The site on large ribosomal subunit protein uL24 from the Patescibacteria group poses a mixed chemical problem. Its strands expose hydrophobic side chains among polar ones, and its loops carry both positive and negative charges. A binder has to cover the greasy surface without leaving polar groups buried and unpaired.

Target sequence: MKIKINDTVKILSGKDRGKTGKVLHVIAGKNQREREGKVVVEGLNLKYKHIRPKNEREKGQRIMFPYSLPISRVALLCPKCGQTSRVGYKIAENQNTNLKKKTLKQRICKKCQSAV

Starting binder, a helical miniprotein of 93 residues: DEQEDSTRFWELFFAAAESDDPISEADARELLRLARLSPRRRRYYEAFVRPYIRMREAYHNAKDGEEYERLLRIGKAEQARNVRALRERARAQ

The two are predicted to dock like this:
């Protein structure tokens, strides 16, 4: 997954478009190939959640909760160059450890090539 | 460790957000424990979990509709203050 906890991201669409915030949590897609992952961004995408009453005579409750956003609705704000950018990768280590399926990947900002 | 604690907190937090049922006493205790270990988790607990619990308690504790609405106003005011503080701290970082 390209976006990680503690990244700063910019919201690309919706009511928080143009705002930035830190990623608090990343949610993997539930369908491995048909659903993208989601992220929770600190202080953003707050909506009212309606809590079902216990019975029909009781009034339901409404509380504010932070909601996740699809990863496609955010872009990394690079801490090094300050630009919104896509995330690329470098391979840091390879088969010298005799672990062919496990490689160390280093994320990079595609605009400035700095490690992020 | 901190990564495990953070993952557990957010899993419990968003499970509660997805459920129509009250947060269990055990889950509320665990959320509070994990919140006390991190300022960021504490801010989210105070802004979203604590007001939720207090509003649900108003259903059980209010003697009539007038008291119920008063307790709700208090809980909503608490949430508004804590959400504002959370947003201000997020901008400062």
């Amino acid at each position: 997954m390209k976006i990680k906890i503690n990244d700063t991201v910019k919201i690309l669409s919706g009511k928080d478009r143009g705002k930035t915030g830190k990623v608090l949590h990343v949610i993997a897609g539930k369908n491995q190939r048909e659903r993208e992952g989601k992220v929770v961004v600190e202080g953003l995408n707050l909506k009212y959640k309606h809590i079902r009453p216990k019975n029909e005579r009781e009034k339901g409750q409404r509380i504010m909760f932070p909601y996740s956003l699809p990863i496609s609705r955010v872009a990394l704000l690079c801490p090094k160059c300050g630009q919104t950018s896509r995330v690329g990768y470098k391979i840091a280590e390879n088969q010298n450890t005799n672990l062919k399926k496990k490689t160390l990947k280093q994320r990079i900002c595609k605009k400035c090539q700095s490690a992020v | 460790d901190e990564q495990e604690d953070s993952t557990r907190f957010w899993e419990l937090f968003f499970a509660a957000a997805e459920s129509d049922d009250p947060i269990s006493e055990a889950d509320a205790r665990e959320l509070l424990r994990l919140a006390r270990l991190s300022p960021r988790r504490r801010r989210y607990y105070e802004a979203f979990v604590r007001p939720y619990i207090r509003m649900r308690e108003a259903y059980h504790n209010a003697k009539d509709g007038e008291e119920y609405e008063r307790l709700l106003r208090i809980g909503k005011a608490e949430q508004a203050r804590n959400v504002r503080a959370l947003r201000e701290r997020a901008r400062a970082q």

All structures and binding outcomes here are computed, and none is measured. Each design swaps one or two binder residues in the baseline, the best design up to that point.

## Design 1: positions 69 and 87

Swapping glutamate 69 to isoleucine and arginine 87 to threonine is predicted to leave binding about the same. Glu69 only grazes target Lys59, and Ile69 has no lasting partner. Position 87 trades contact with target Leu46 for Gly43. Neither swap is kept.

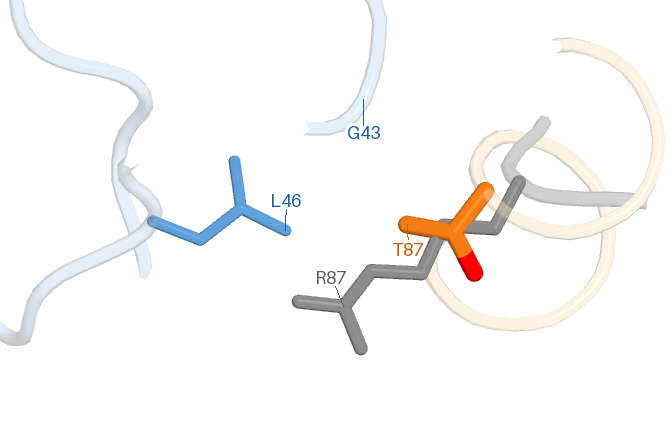
Arginine 87 (old side chain, gray) to threonine (new, orange), with target Gly43 and Leu46 in blue. Only one of the repeated predictions is pictured each time, with dashes for its possible hydrogen bonds; only those that persist from model to model count as bonds in the text.

## Design 2: positions 55 and 79

With methionine 55 to isoleucine and glutamine 79 to histidine, the design is expected to be a stronger binder. On helix 3, position 55 shifts from target Ile63 to Ile51 and Gln61. On helix 4, His79 keeps the glutamine's contact and backbone hydrogen bond with target Met64 and adds Ile63. Binder Tyr52 and Tyr59 also gain contacts. The pair may cover the hydrophobic strands better, though neither swap can take the credit alone. Both enter the baseline.

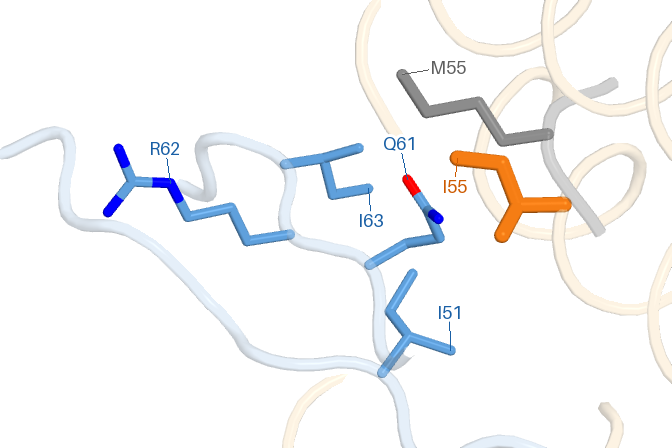
Methionine 55 to isoleucine, with target Ile51, Gln61, Arg62 and Ile63.

## Design 3: positions 43 and 86

Arginine 43 to lysine with leucine 86 to valine makes little predicted difference. Binder position 43 loses its salt bridge to target Glu42, which suggests that bridge is dispensable. Either residue at 86 merely brushes target Gly43. The baseline stands.

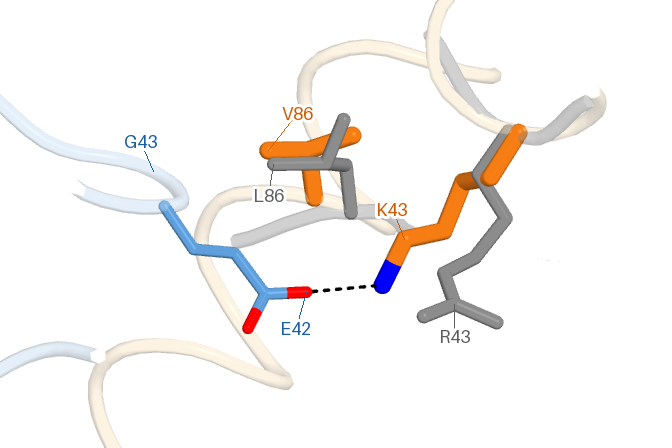
Arginine 43 to lysine and leucine 86 to valine, with target Glu42 and Gly43.

## Design 4: position 10

Tryptophan 10 to tyrosine is predicted to weaken binding. Both rings lie against target Leu24 and His25 from helix 1, so the contacts alone do not explain the loss. The larger indole may cover that surface more fully. Trp10 stays.

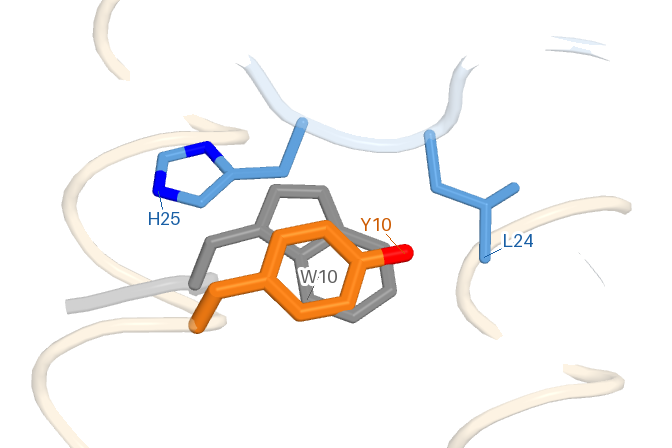
Tryptophan 10 to tyrosine, with target Leu24 and His25.

## Design 5: position 68

Swapping tyrosine 68 to arginine is expected to give a stronger binder. The tyrosine on helix 4 only skims target Lys59 and Gln61, whereas arginine lies along Glu58 and forms a salt bridge with it. A long, positive side chain plausibly suits this acidic spot in the loop. Arg68 joins the baseline.

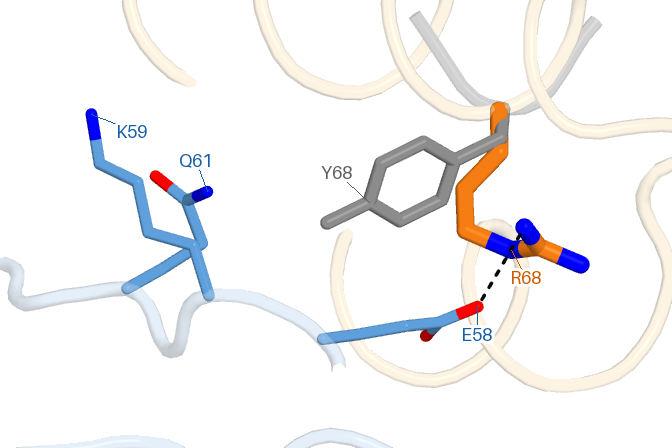
Tyrosine 68 to arginine, with target Glu58, Lys59 and Gln61.

## Design 6: position 44

Tyrosine 44 to phenylalanine is predicted to weaken binding sharply. Without its hydroxyl, this helix 3 residue loses the hydrogen bond to the backbone of target Gly43 and its contact with Pro66, keeping only Leu24. Helix 1 contacts rearrange too, with binder Trp10 leaving target Leu24 and Val40. The hydroxyl likely anchors the ring and its neighbors, and Tyr44 is retained.

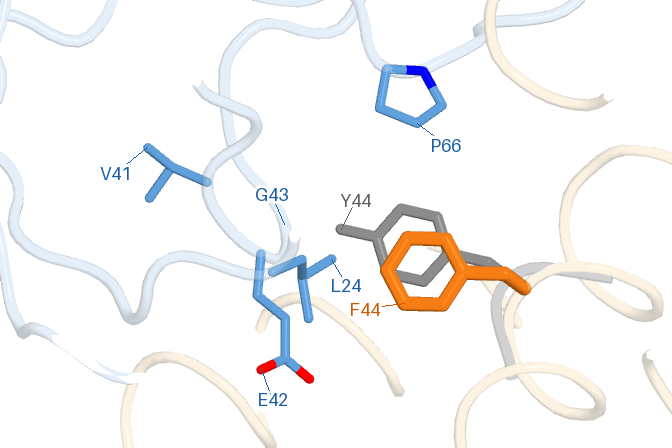
Tyrosine 44 to phenylalanine, with target Leu24, Gly43 and Pro66.

## Design 7: position 14

A stronger binder is expected from phenylalanine 14 to leucine. The leucine keeps target Val40 and Tyr67 but gives up Ile27. Binder Thr7 reaches target His25, while several polar contacts elsewhere disappear. The contacts do not clearly account for the gain, though a smaller side chain may let helix 1 settle better. Leu14 is carried forward.

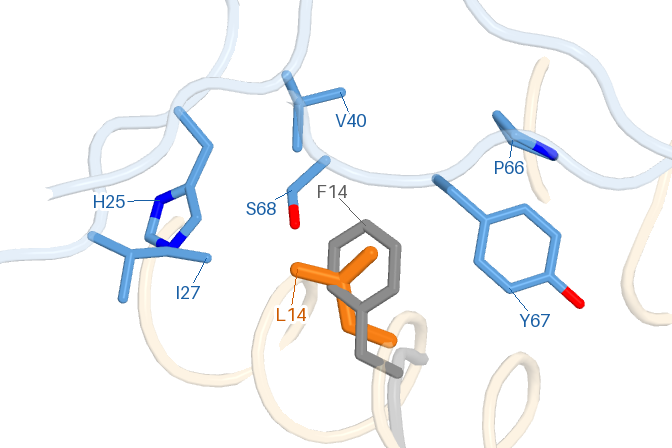
Phenylalanine 14 to leucine, with target Ile27, Val40 and Tyr67.

## Design 8: position 59

Tyrosine 59 to tryptophan leaves predicted binding roughly level. Both rings touch target Ile51, Arg52, Pro53 and Gln61. Tryptophan adds Gly60 but loses hydrogen bonds to Gln61 and the Lys59 backbone, changes that may cancel. Tyr59 remains.

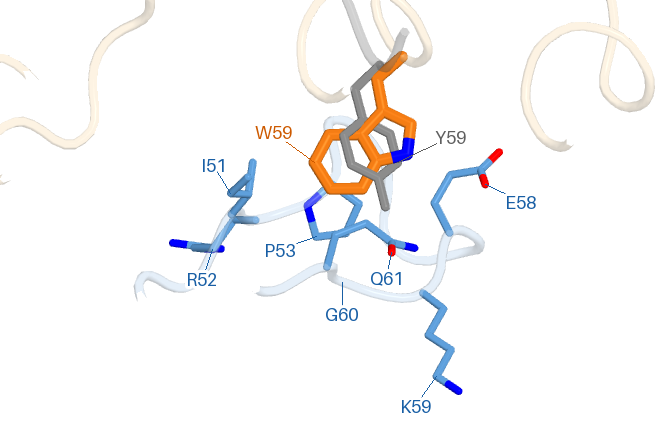
Tyrosine 59 to tryptophan, with target Ile51, Arg52, Pro53, Gly60 and Gln61.

## Design 9: positions 31 and 48

Together, leucine 31 to methionine and phenylalanine 48 to histidine are predicted to weaken binding. Position 31 makes no stable target contact either way. Phe48, on helix 3, nestles among target Leu46, Met64, Phe65 and Pro66. Histidine hydrogen-bonds to the Met64 backbone but loses nonpolar contact with Leu46 and Met64. That makes it the likelier cause, though this pair cannot prove it. Both swaps are dropped.

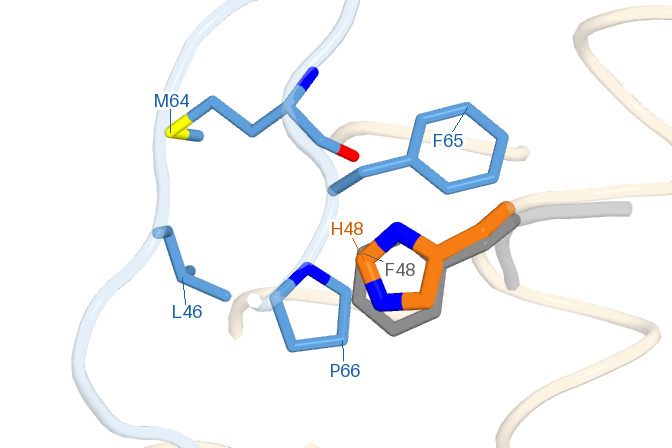
Phenylalanine 48 to histidine, with target Leu46, Met64, Phe65 and Pro66.

## Design 10: position 87

Predicted binding holds steady with arginine 87 to glutamine. The arginine now only grazes target Gly43, Leu46 and Met64. Glutamine hydrogen-bonds to the Gly43 backbone, perhaps gaining little over the water it replaces. The swap is not adopted.

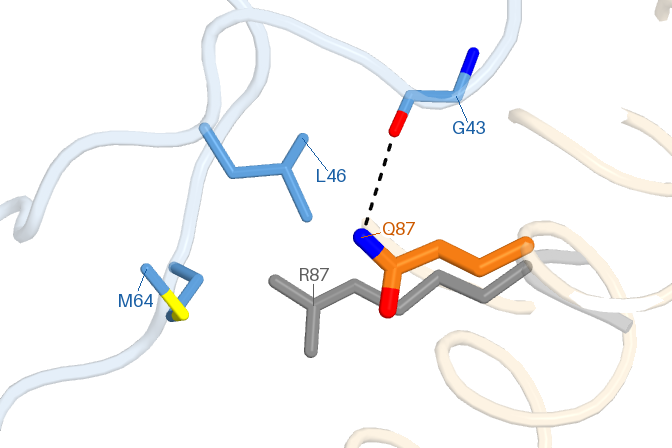
Arginine 87 to glutamine, with target Gly43, Leu46 and Met64.

## Design 11: positions 48 and 56

The design with phenylalanine 48 to histidine and arginine 56 to tryptophan is expected to be a weaker binder. His48 again trades hydrophobic contact for a backbone hydrogen bond. Trp56 rests against target Ile51, which the arginine hardly reaches, but any benefit falls short. Neither is kept.

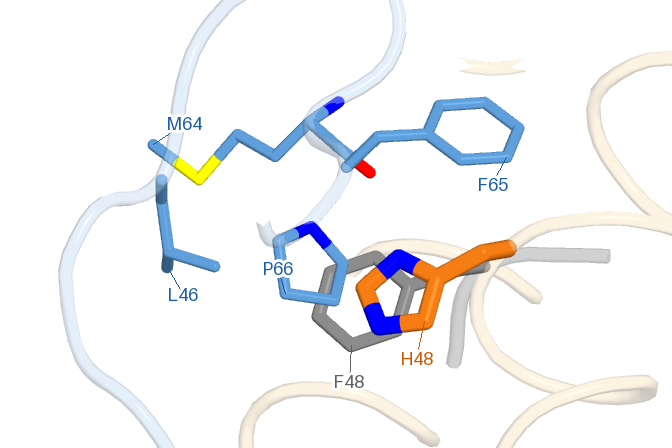
Phenylalanine 48 to histidine, with target Leu46, Met64, Phe65 and Pro66.

## Design 12: position 48

On its own, phenylalanine 48 to histidine is predicted to weaken binding, so it needs no second swap to do harm. The hydrogen bond to target Met64 apparently cannot repay the lost packing against Leu46 and Met64. Phe48 stays.

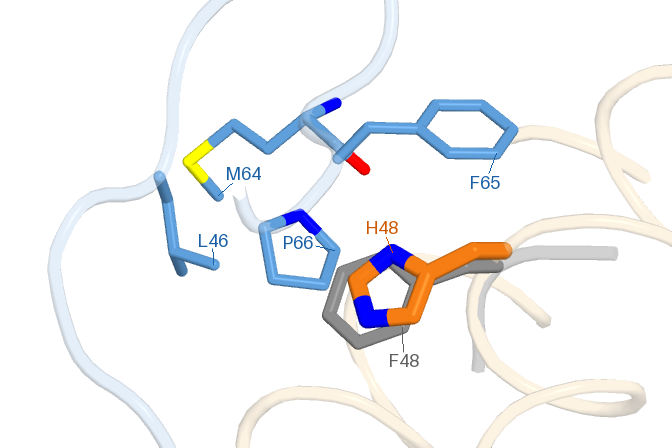
Phenylalanine 48 to histidine alone, with target Leu46, Met64, Phe65 and Pro66.

## Design 13: positions 13 and 52

Phenylalanine 13 to methionine plus tyrosine 52 to histidine is predicted to be about neutral. Met13 preserves contact with target Phe65 and Pro66. His52 keeps target Lys49 and Ile51 but loses Ile63 and Phe65, which new helix 1 contacts may offset. The baseline is unchanged.

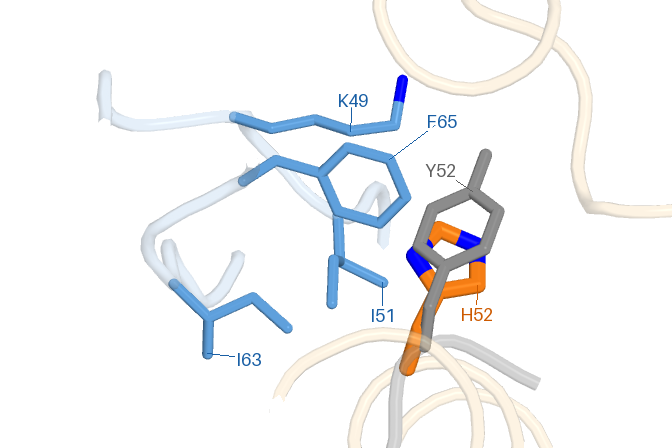
Tyrosine 52 to histidine, with target Lys49, Ile51, Ile63 and Phe65.

## Design 14: position 90

No real change is predicted for alanine 90 to valine. Both touch target Glu42 from the end of helix 4, and extra hydrophobic bulk probably offers little beside a charged residue. Ala90 remains.

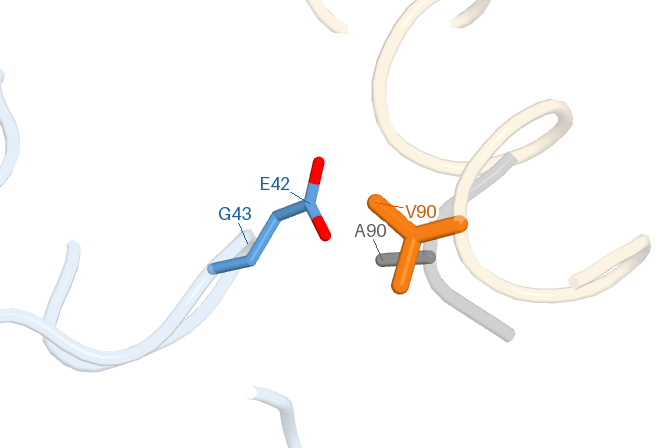
Alanine 90 to valine, with target Glu42 and Gly43.

## Design 15: position 48

Phenylalanine 48 to tyrosine is expected to make a weaker binder. The ring still meets target Leu46, Met64, Phe65 and Pro66, but the added hydroxyl gains no hydrogen bond to the target. It may crowd the patch or be costly to bury. The swap is discarded.

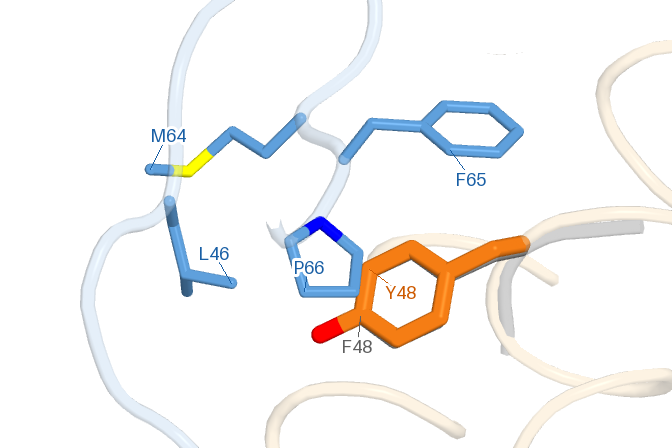
Phenylalanine 48 to tyrosine, with target Leu46, Met64, Phe65 and Pro66.

## Design 16: position 48

Binding is predicted to weaken with phenylalanine 48 to methionine. Methionine is nonpolar and reaches the same target residues, so hydrophobicity alone seems insufficient. Taken with histidine and tyrosine, this suggests the patch prefers a ring that is both flat and nonpolar. The baseline keeps Phe48.

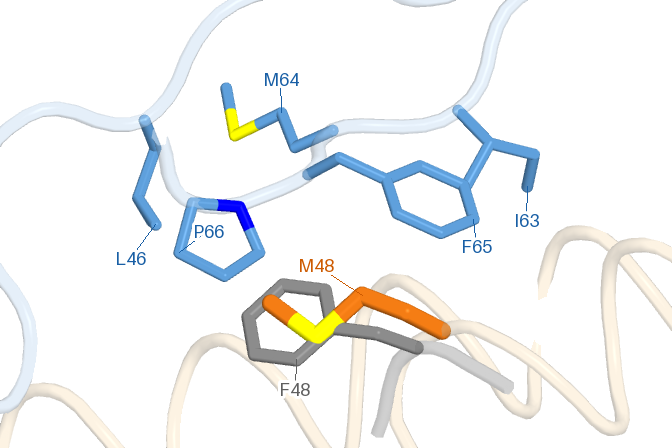
Phenylalanine 48 to methionine, with target Leu46, Ile63, Met64, Phe65 and Pro66.

## Design 17: position 60

Histidine 60 to aspartate has little predicted effect. Aspartate keeps the contact with target Lys54 and adds a salt bridge, whose benefit may be offset by the cost of shedding water. His60 is retained.

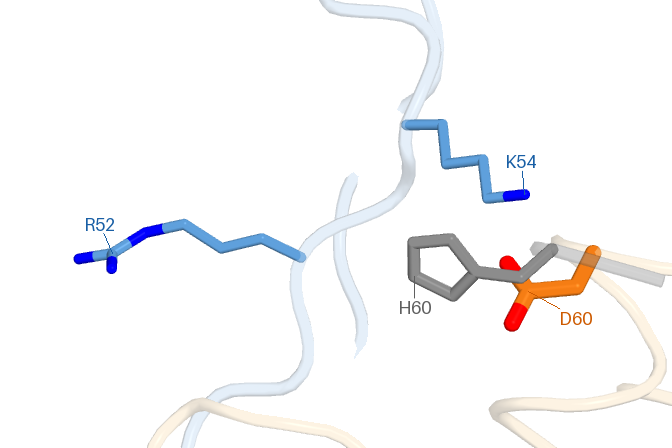
Histidine 60 to aspartate, with target Arg52 and Lys54.

## Design 18: position 72

With leucine 72 to tryptophan, expected binding is about the same. Tryptophan lies against target Gln61, which leucine only brushes, but binder Tyr59 loses target Ile51 and Arg52, a possible trade-off. The swap is left out.

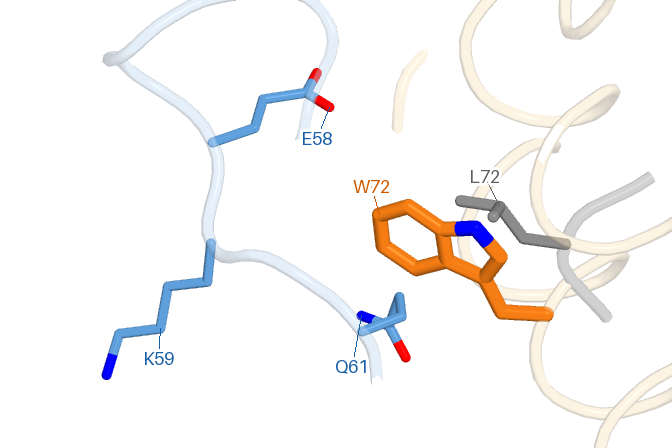
Leucine 72 to tryptophan, with target Glu58, Lys59 and Gln61.

## The final design and the site

The best overall is design 7, which carries Leu14, Ile55, Arg68 and His79. It is expected to be a much stronger binder than the start, and its interface is modelled with confidence.

Final sequence: DEQEDSTRFWELFLAAAESDDPISEADARELLRLARLSPRRRRYYEAFVRPYIRIREAYHNAKDGEERERLLRIGKAEHARNVRALRERARAQ

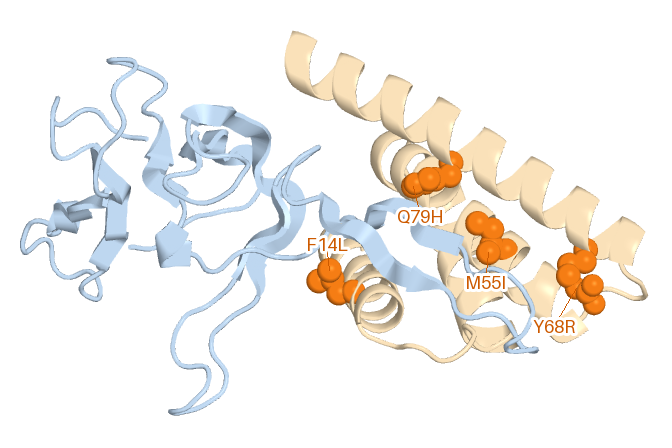
The final complex, with the target pale blue, the binder pale orange and side chains that differ from the start as orange spheres.

The predictions favor an aromatic core on the binder: tyrosine at 44 to hydrogen-bond with the target Gly43 backbone, phenylalanine at 48 against target Leu46, Met64, Phe65 and Pro66, and tryptophan at 10 over target Leu24 and His25. Around that core, they favor leucine at 14 against target Val40 and Tyr67, arginine at 68 paired with target Glu58, and Ile55 with His79, tested only together, along the strands bearing target Ile51 and Ile63.

They argue against removing the Tyr44 hydroxyl, replacing Trp10 with tyrosine, or putting a polar ring or flexible chain at 48. Added bulk at binder positions 59, 72 and 90, a hydrogen bond at 87 and a salt bridge at 60 bring no predicted gain, so a new contact is not by itself a reason to keep a swap.